The target is a bacterial four helix bundle protein.

Target sequence: MPSDLKQRTKAFALRIIRLYSALPNTTVAQVLGKQILRSGTSVGAHYREAHRARSTAEFVSKLNGGLQELEETNYWLELLAESETIEPSRLNPLSQEAGELTAIFVTLVKNAKNNEPA

Starting minibinder sequence: QEIDYSKYSAEELKAAFKEAVEEGKKKGKLDKEVYWSVITAFLEHVGAAEEAGDDDLARRLRRDLRTMKRLASRVN

Every structure and every verdict on binding here comes from computation, not from experiment.

## W36Y

What happens when the binder's Trp36, in its second helix, becomes a smaller, more polar tyrosine? The starting design has no reliable placement on the target, so the tryptophan has no contacts we can name. The variant is predicted to bind more weakly. It cannot be placed reliably either, which leaves the decline unexplained. The start remains the incumbent, the design to beat.

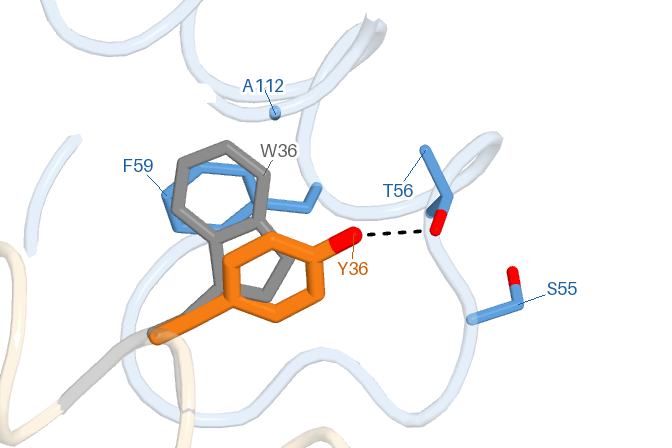
W36Y, with the old binder laid onto the new pose, showing the old side chain in gray, the new one in orange and target residues Ser55, Thr56, Phe59 and Ala112 in blue. Each close-up shows one of several predicted models, with close polar atoms joined by dashes; the text goes by what most predictions agree on, which may be fewer bonds.

## E33Q+Y35A

What if the binder gives up both the charge of Glu33 and the ring of Tyr35, neither of which has a dependable partner in the starting design? With glutamine and alanine in their places, it is expected to be a weaker binder. Its position on the target is still uncertain, and we cannot tell which substitution is responsible.

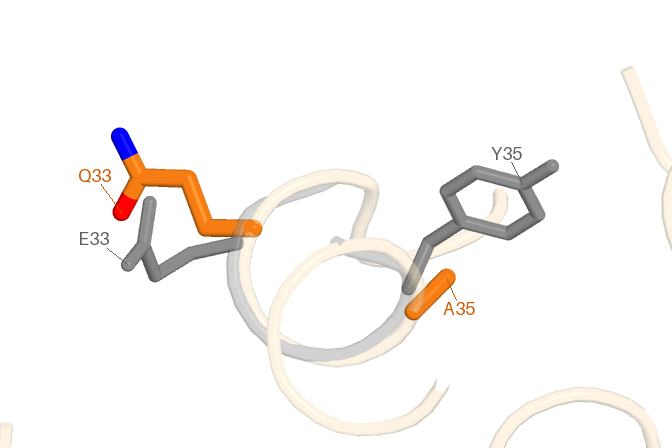
E33Q+Y35A, with the old binder laid onto the new pose and no target residue near enough to draw.

## E33D+G47E

Suppose the binder's Glu33 shortens to aspartate while Gly47 becomes glutamate, again with no established contacts to lose. What would you expect? This variant is predicted to bind far more tightly, and it becomes the incumbent.

The binder now has a defined position. Its Asp33 forms a salt bridge with the target's Arg90, despite the like charge of target Glu87 nearby, and its Glu47 forms one with target Arg18. Acids about four turns apart plausibly anchor the helix between these arginines, though the gain belongs to the two substitutions together.

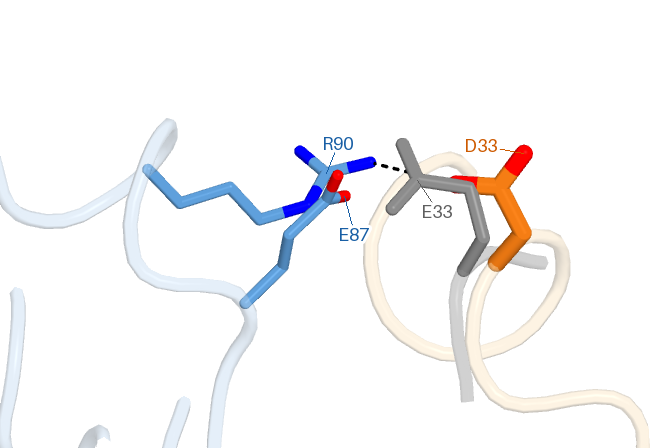
E33D beside the target's Glu87 and Arg90.

## W36N

The binder's Trp36 now rests against target Ala22, Leu23, Pro24, Ile86 and Arg90, and hydrogen-bonds to the backbone of target Thr85. How does asparagine fare there? By the model, the variant is far less likely to bind. It no longer settles convincingly on the target, probably because a small polar amide cannot cover a largely nonpolar patch as a broad ring does.

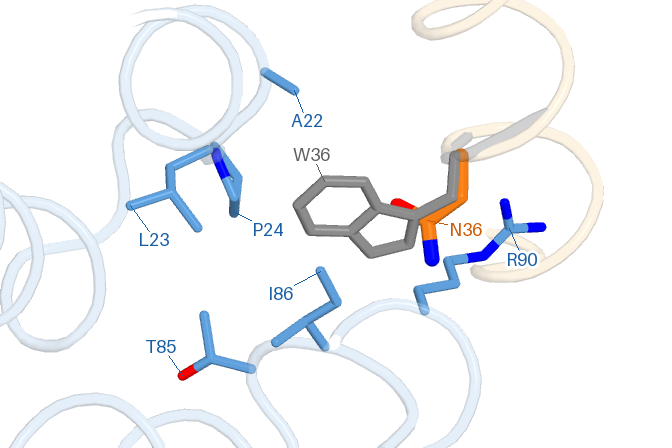
W36N laid onto the earlier design's pose, with target Ala22, Leu23, Pro24, Thr85, Ile86 and Arg90.

## Y35T+L43F

Binder Tyr35 hydrogen-bonds to the backbone of target Ala22 and leans on Pro24, while binder Leu43 lies against target Ser21 and Ala22. What comes of making them threonine and phenylalanine? The result is expected to be a much weaker binder, with no trustworthy placement. Threonine may fall short of the tyrosine's partners, or phenylalanine may crowd the target helix, but this pair cannot separate the two effects.

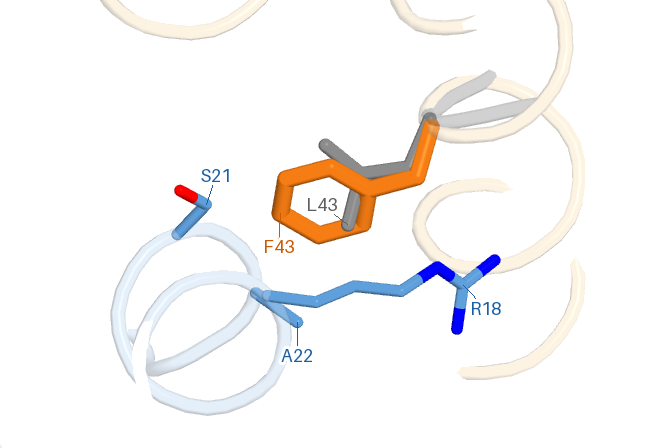
L43F laid onto the earlier design's pose, beside target Arg18, Ser21 and Ala22.

## E44D

The binder's Glu44 forms a salt bridge with target Arg18. What does shortening it by one methylene do? The aspartate variant is predicted to bind more tightly, and E44D is carried forward. Asp44 bridges to the same arginine, so the contacts alone do not explain the gain. Perhaps the shorter side chain gives up less freedom in making the bridge.

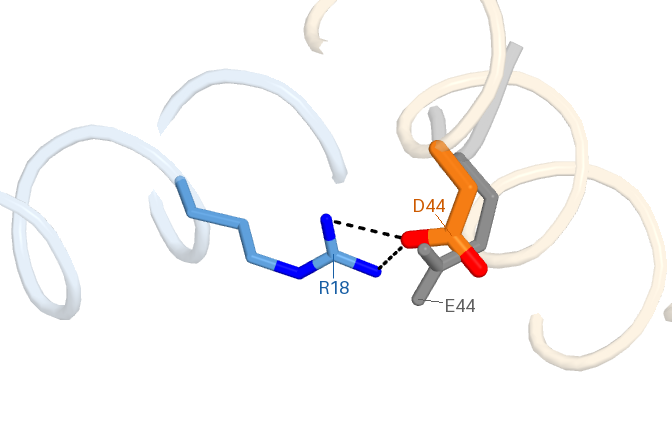
E44D next to the target's Arg18.

## W36F

In this incumbent, binder Trp36 touches target Ala22, Leu23, Pro24, Ile86 and Arg90. How does phenylalanine, with a single ring and no nitrogen, compare? The variant is expected to be a stronger binder and takes over as the incumbent. Phe36 keeps all of those partners. The patch seems to suit a compact, wholly nonpolar ring, with no need for tryptophan's hydrogen-bond donor.

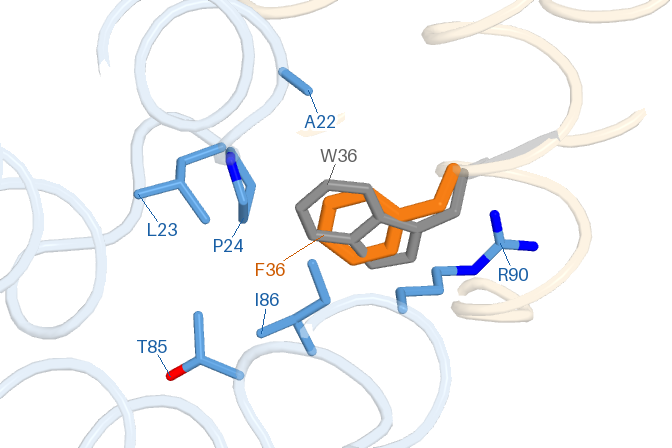
W36F among target residues Ala22, Leu23, Pro24, Thr85, Ile86 and Arg90.

## F36H

What if histidine takes the place of binder Phe36 on the patch around target Leu23, Pro24 and Ile86? Binding becomes far less likely, by the model, and no clear arrangement of the complex emerges. A flat ring alone is apparently not enough. Histidine is smaller, and its nitrogens are probably costly to pull out of water against these nonpolar side chains.

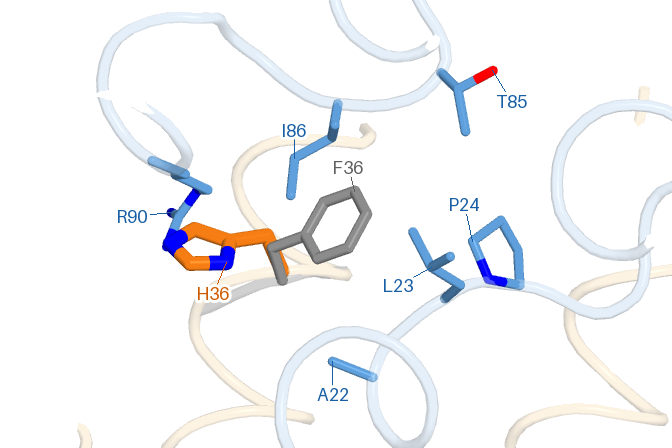
F36H laid onto the earlier design's pose, with target Ala22, Leu23, Pro24, Thr85, Ile86 and Arg90.

## L43Q

Two turns along the helix, binder Leu43 nestles against target Arg18, Ser21 and Ala22. What does glutamine do here? The variant is predicted to bind much more weakly, and its placement is too uncertain to read contacts from. Glutamine is close to leucine in size, which suggests that the trouble is its polar tip.

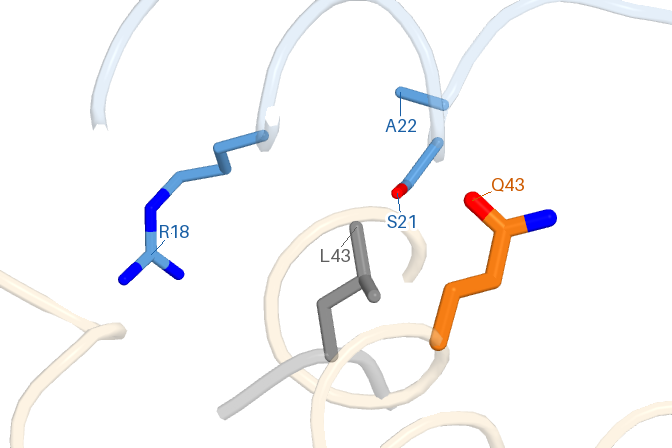
L43Q with the target's Arg18, Ser21 and Ala22.

## L43E

One of binder Leu43's partners, target Arg18, carries a positive charge. How does a negative glutamate fare in the leucine's place? It is expected to make a far weaker binder, one the model cannot position with confidence. Any attraction to the arginine is presumably outweighed by losing nonpolar contact and partly burying a charge against target Ala22.

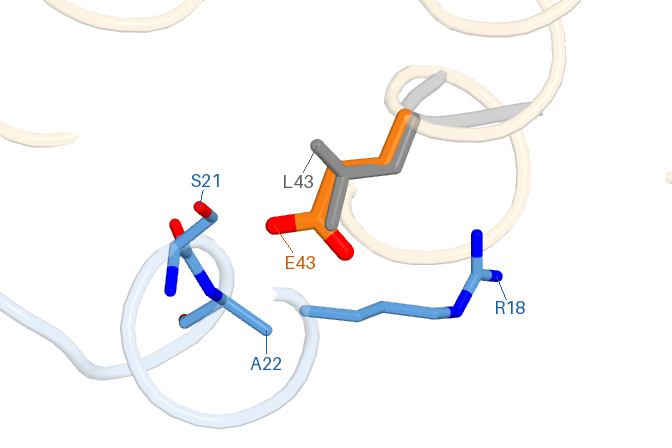
L43E laid onto the earlier design's pose, near target Arg18, Ser21 and Ala22.

## L43F

And what of phenylalanine alone, keeping Tyr35, where binder Leu43 meets target Arg18, Ser21 and Ala22? By the model, this variant is much less likely to bind. It has no settled position, even though the side chain remains hydrophobic. Shape probably matters too, with a rigid ring fitting poorly where branched leucine sits. L43F could therefore account for the result of Y35T+L43F, leaving the effect of Y35T unknown.

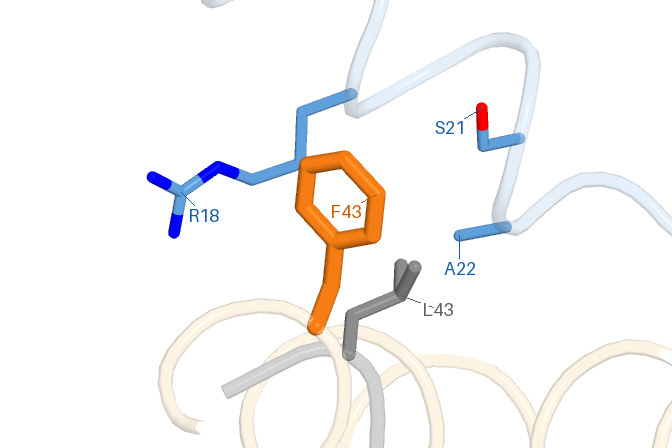
L43F against target residues Arg18, Ser21 and Ala22.

## L43K

Lysine offers a flexible hydrocarbon stem with a positive tip. What happens when it replaces binder Leu43 against target Arg18, Ser21 and Ala22? The prediction is far weaker binding, with no dependable picture of the complex. Repulsion from Arg18 may contribute, but taken together the substitutions here point to a need for a nonpolar side chain of about leucine's size.

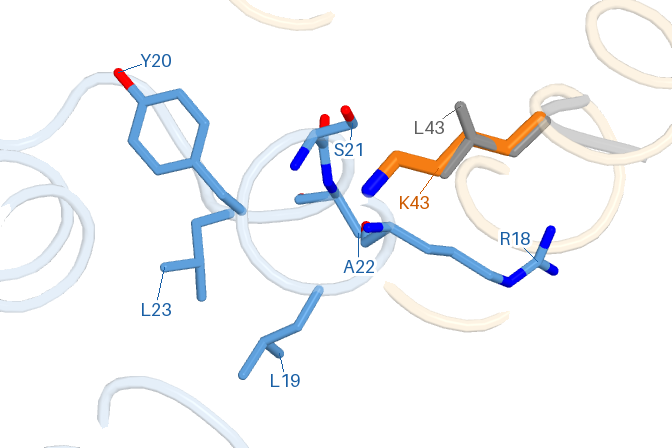
L43K laid onto the earlier design's pose, with target residues Arg18 through Leu23.

## E47R

Binder Glu47 shares target Arg18 with binder Asp44, each making a salt bridge. What follows from reversing the charge at position 47? The arginine variant is expected to be a much weaker binder, and it loses its defined place on the target. The likely reason is that an attraction to Arg18 has become a repulsion, which Asp44 cannot offset.

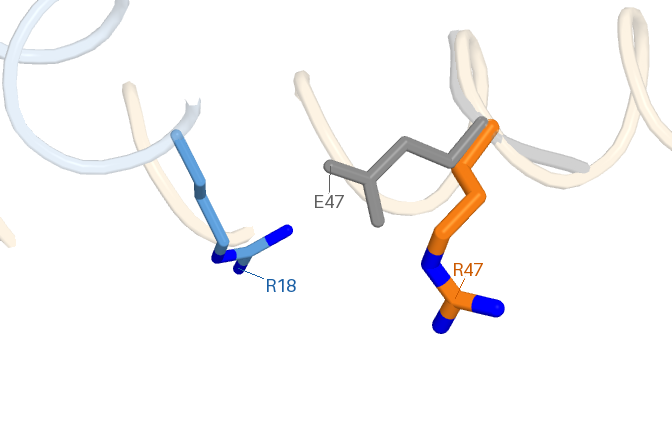
E47R laid onto the earlier design's pose, beside target Arg18.

## Y35W

What does the larger ring of tryptophan do in place of binder Tyr35, which hydrogen-bonds to the backbone of target Ala22 and rests on Pro24? The variant is predicted to bind far more weakly.

Trp35 keeps both interactions, and the differences appear in its neighbors. Binder Lys32 gains contact with target Glu84, but binder Asp33 loses a backbone hydrogen bond with target Arg90, and binder Phe36 comes away from target Pro24. The extra bulk may shift the helix enough to loosen the surrounding fit.

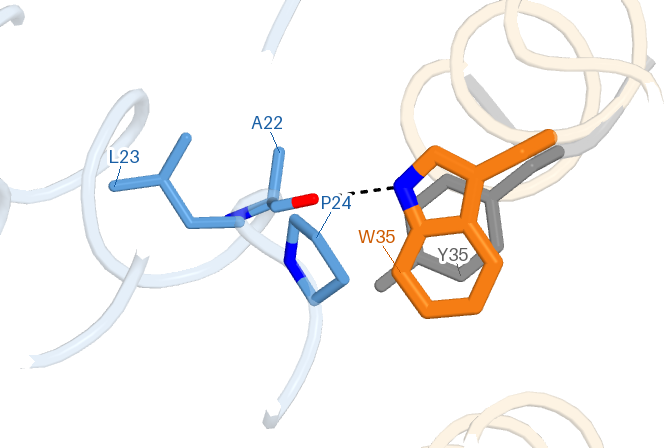
Y35W with the target's Ala22, Leu23 and Pro24.

## R70S

Over in the binder's third helix, Arg70 only grazes target Asn25. What changes if it becomes serine? The variant is about as likely to bind as before, by the model, and the incumbent stays. Ser70 likewise just brushes Asn25, which suggests that this position lies at the rim and contributes little.

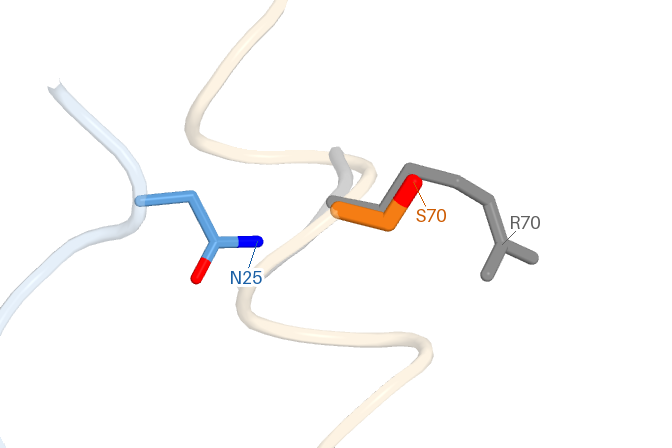
R70S near the target's Asn25.

## D44E

With Phe36 now in the binder, what happens if its Asp44, salt-bridged to target Arg18, returns to glutamate? The variant is expected to be a far weaker binder and cannot be placed reliably. The direction agrees with E44D, yet Glu44 does make a salt bridge in the earlier design carrying Trp36. The preferred length may depend on how the rest of the helix sits, although the contacts do not show why.

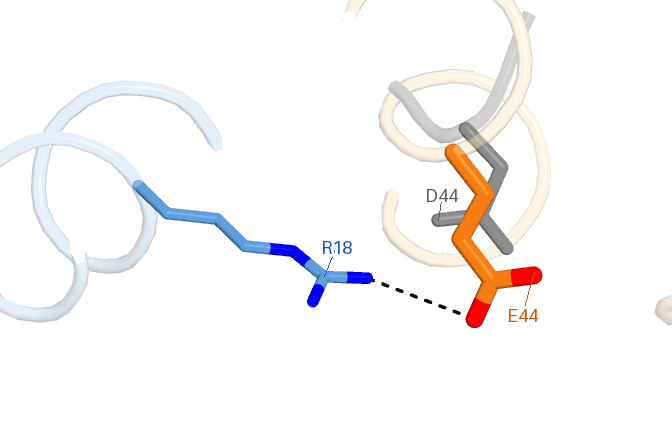
D44E alongside target Arg18.

## F36Q

Glutamine is longer than asparagine and more flexible than histidine. How does it serve where binder Phe36 meets target Ala22, Leu23, Pro24, Ile86 and Arg90? The model finds this variant much less likely to bind and gives it no firm position. As with the other polar replacements, the probable loss is the broad nonpolar face that covers the patch.

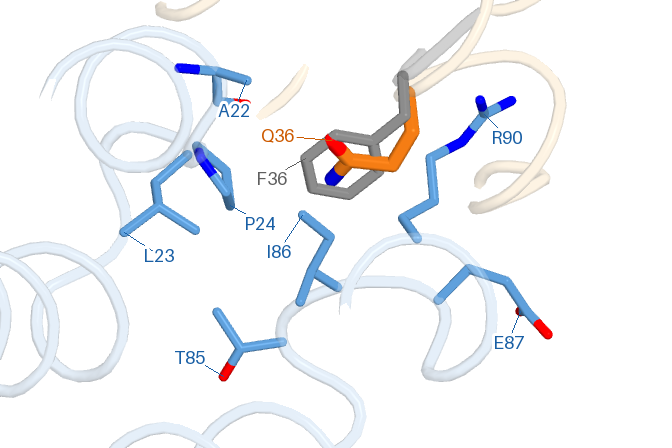
F36Q among target Ala22, Leu23, Pro24, Thr85, Ile86, Glu87 and Arg90.

## T40S

Binder Thr40 makes a backbone hydrogen bond with target Arg18. What is the effect of removing its methyl group to leave serine? The variant is predicted to bind about as tightly as the incumbent, so threonine is retained. Ser40 keeps the backbone bond and adds a further hydrogen bond to Arg18. That bond may be worth little because it merely replaces one with water.

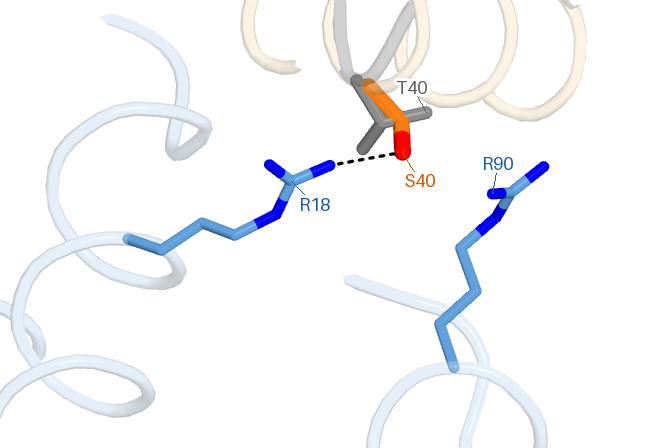
T40S with the target's Arg18 and Arg90.

## I39V+E47R

Binder Ile39 sits against target Ala22, and binder Glu47 pairs with target Arg18. What if they become valine and arginine together? This is expected to be a much weaker binder, with no credible placement from which to read contacts. E47R causes a large loss by itself, so the charge reversal is probably explanation enough, and the effect of valine remains open.

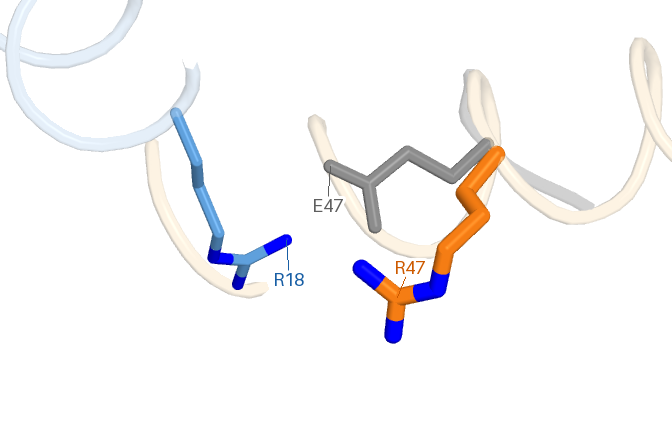
E47R from the double variant, laid onto the earlier design's pose beside target Arg18.

## What the predictions favor

The best design of the series carries E33D+W36F+E44D+G47E and is predicted to bind far more tightly than the start, with a confidently modelled interface.

Its sequence: QEIDYSKYSAEELKAAFKEAVEEGKKKGKLDKDVYFSVITAFLDHVEAAEEAGDDDLARRLRRDLRTMKRLASRVN

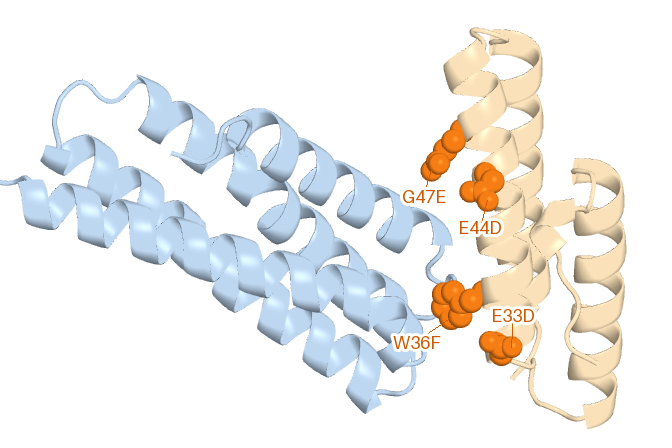
The whole final complex, with the target in pale blue, the binder in pale orange and the side chains that differ from the start as orange spheres.

So what does this target want from a binder? The predictions favor a helix with a nonpolar middle and acids toward either end. At one end, binder Asp33 pairs with target Arg90, supported by a hydrogen bond from binder Ser37. At the other, binder Asp44 and Glu47 both engage target Arg18, with the shorter acid preferred at 44.

Between them, the predictions favor phenylalanine at binder position 36, over the patch around target Leu23, Pro24 and Ile86, and leucine at 43, against target Arg18, Ser21 and Ala22. Tyrosine is preferred at binder position 35, reaching the target's Ala22 backbone and Pro24. Binder Ile39 also touches target Ala22, and binder Lys69 hydrogen-bonds to the backbone of target Ser21 and Leu23, though no variant tests either alone. Serine is tolerated at binder position 40 or 70, without predicted gain.

The things to avoid in the binder, by the model, are polar side chains at 36, polarity, charge or an aromatic ring at 43, tryptophan at 35, the longer acid at 44, and a positive charge at 47 facing the target's Arg18.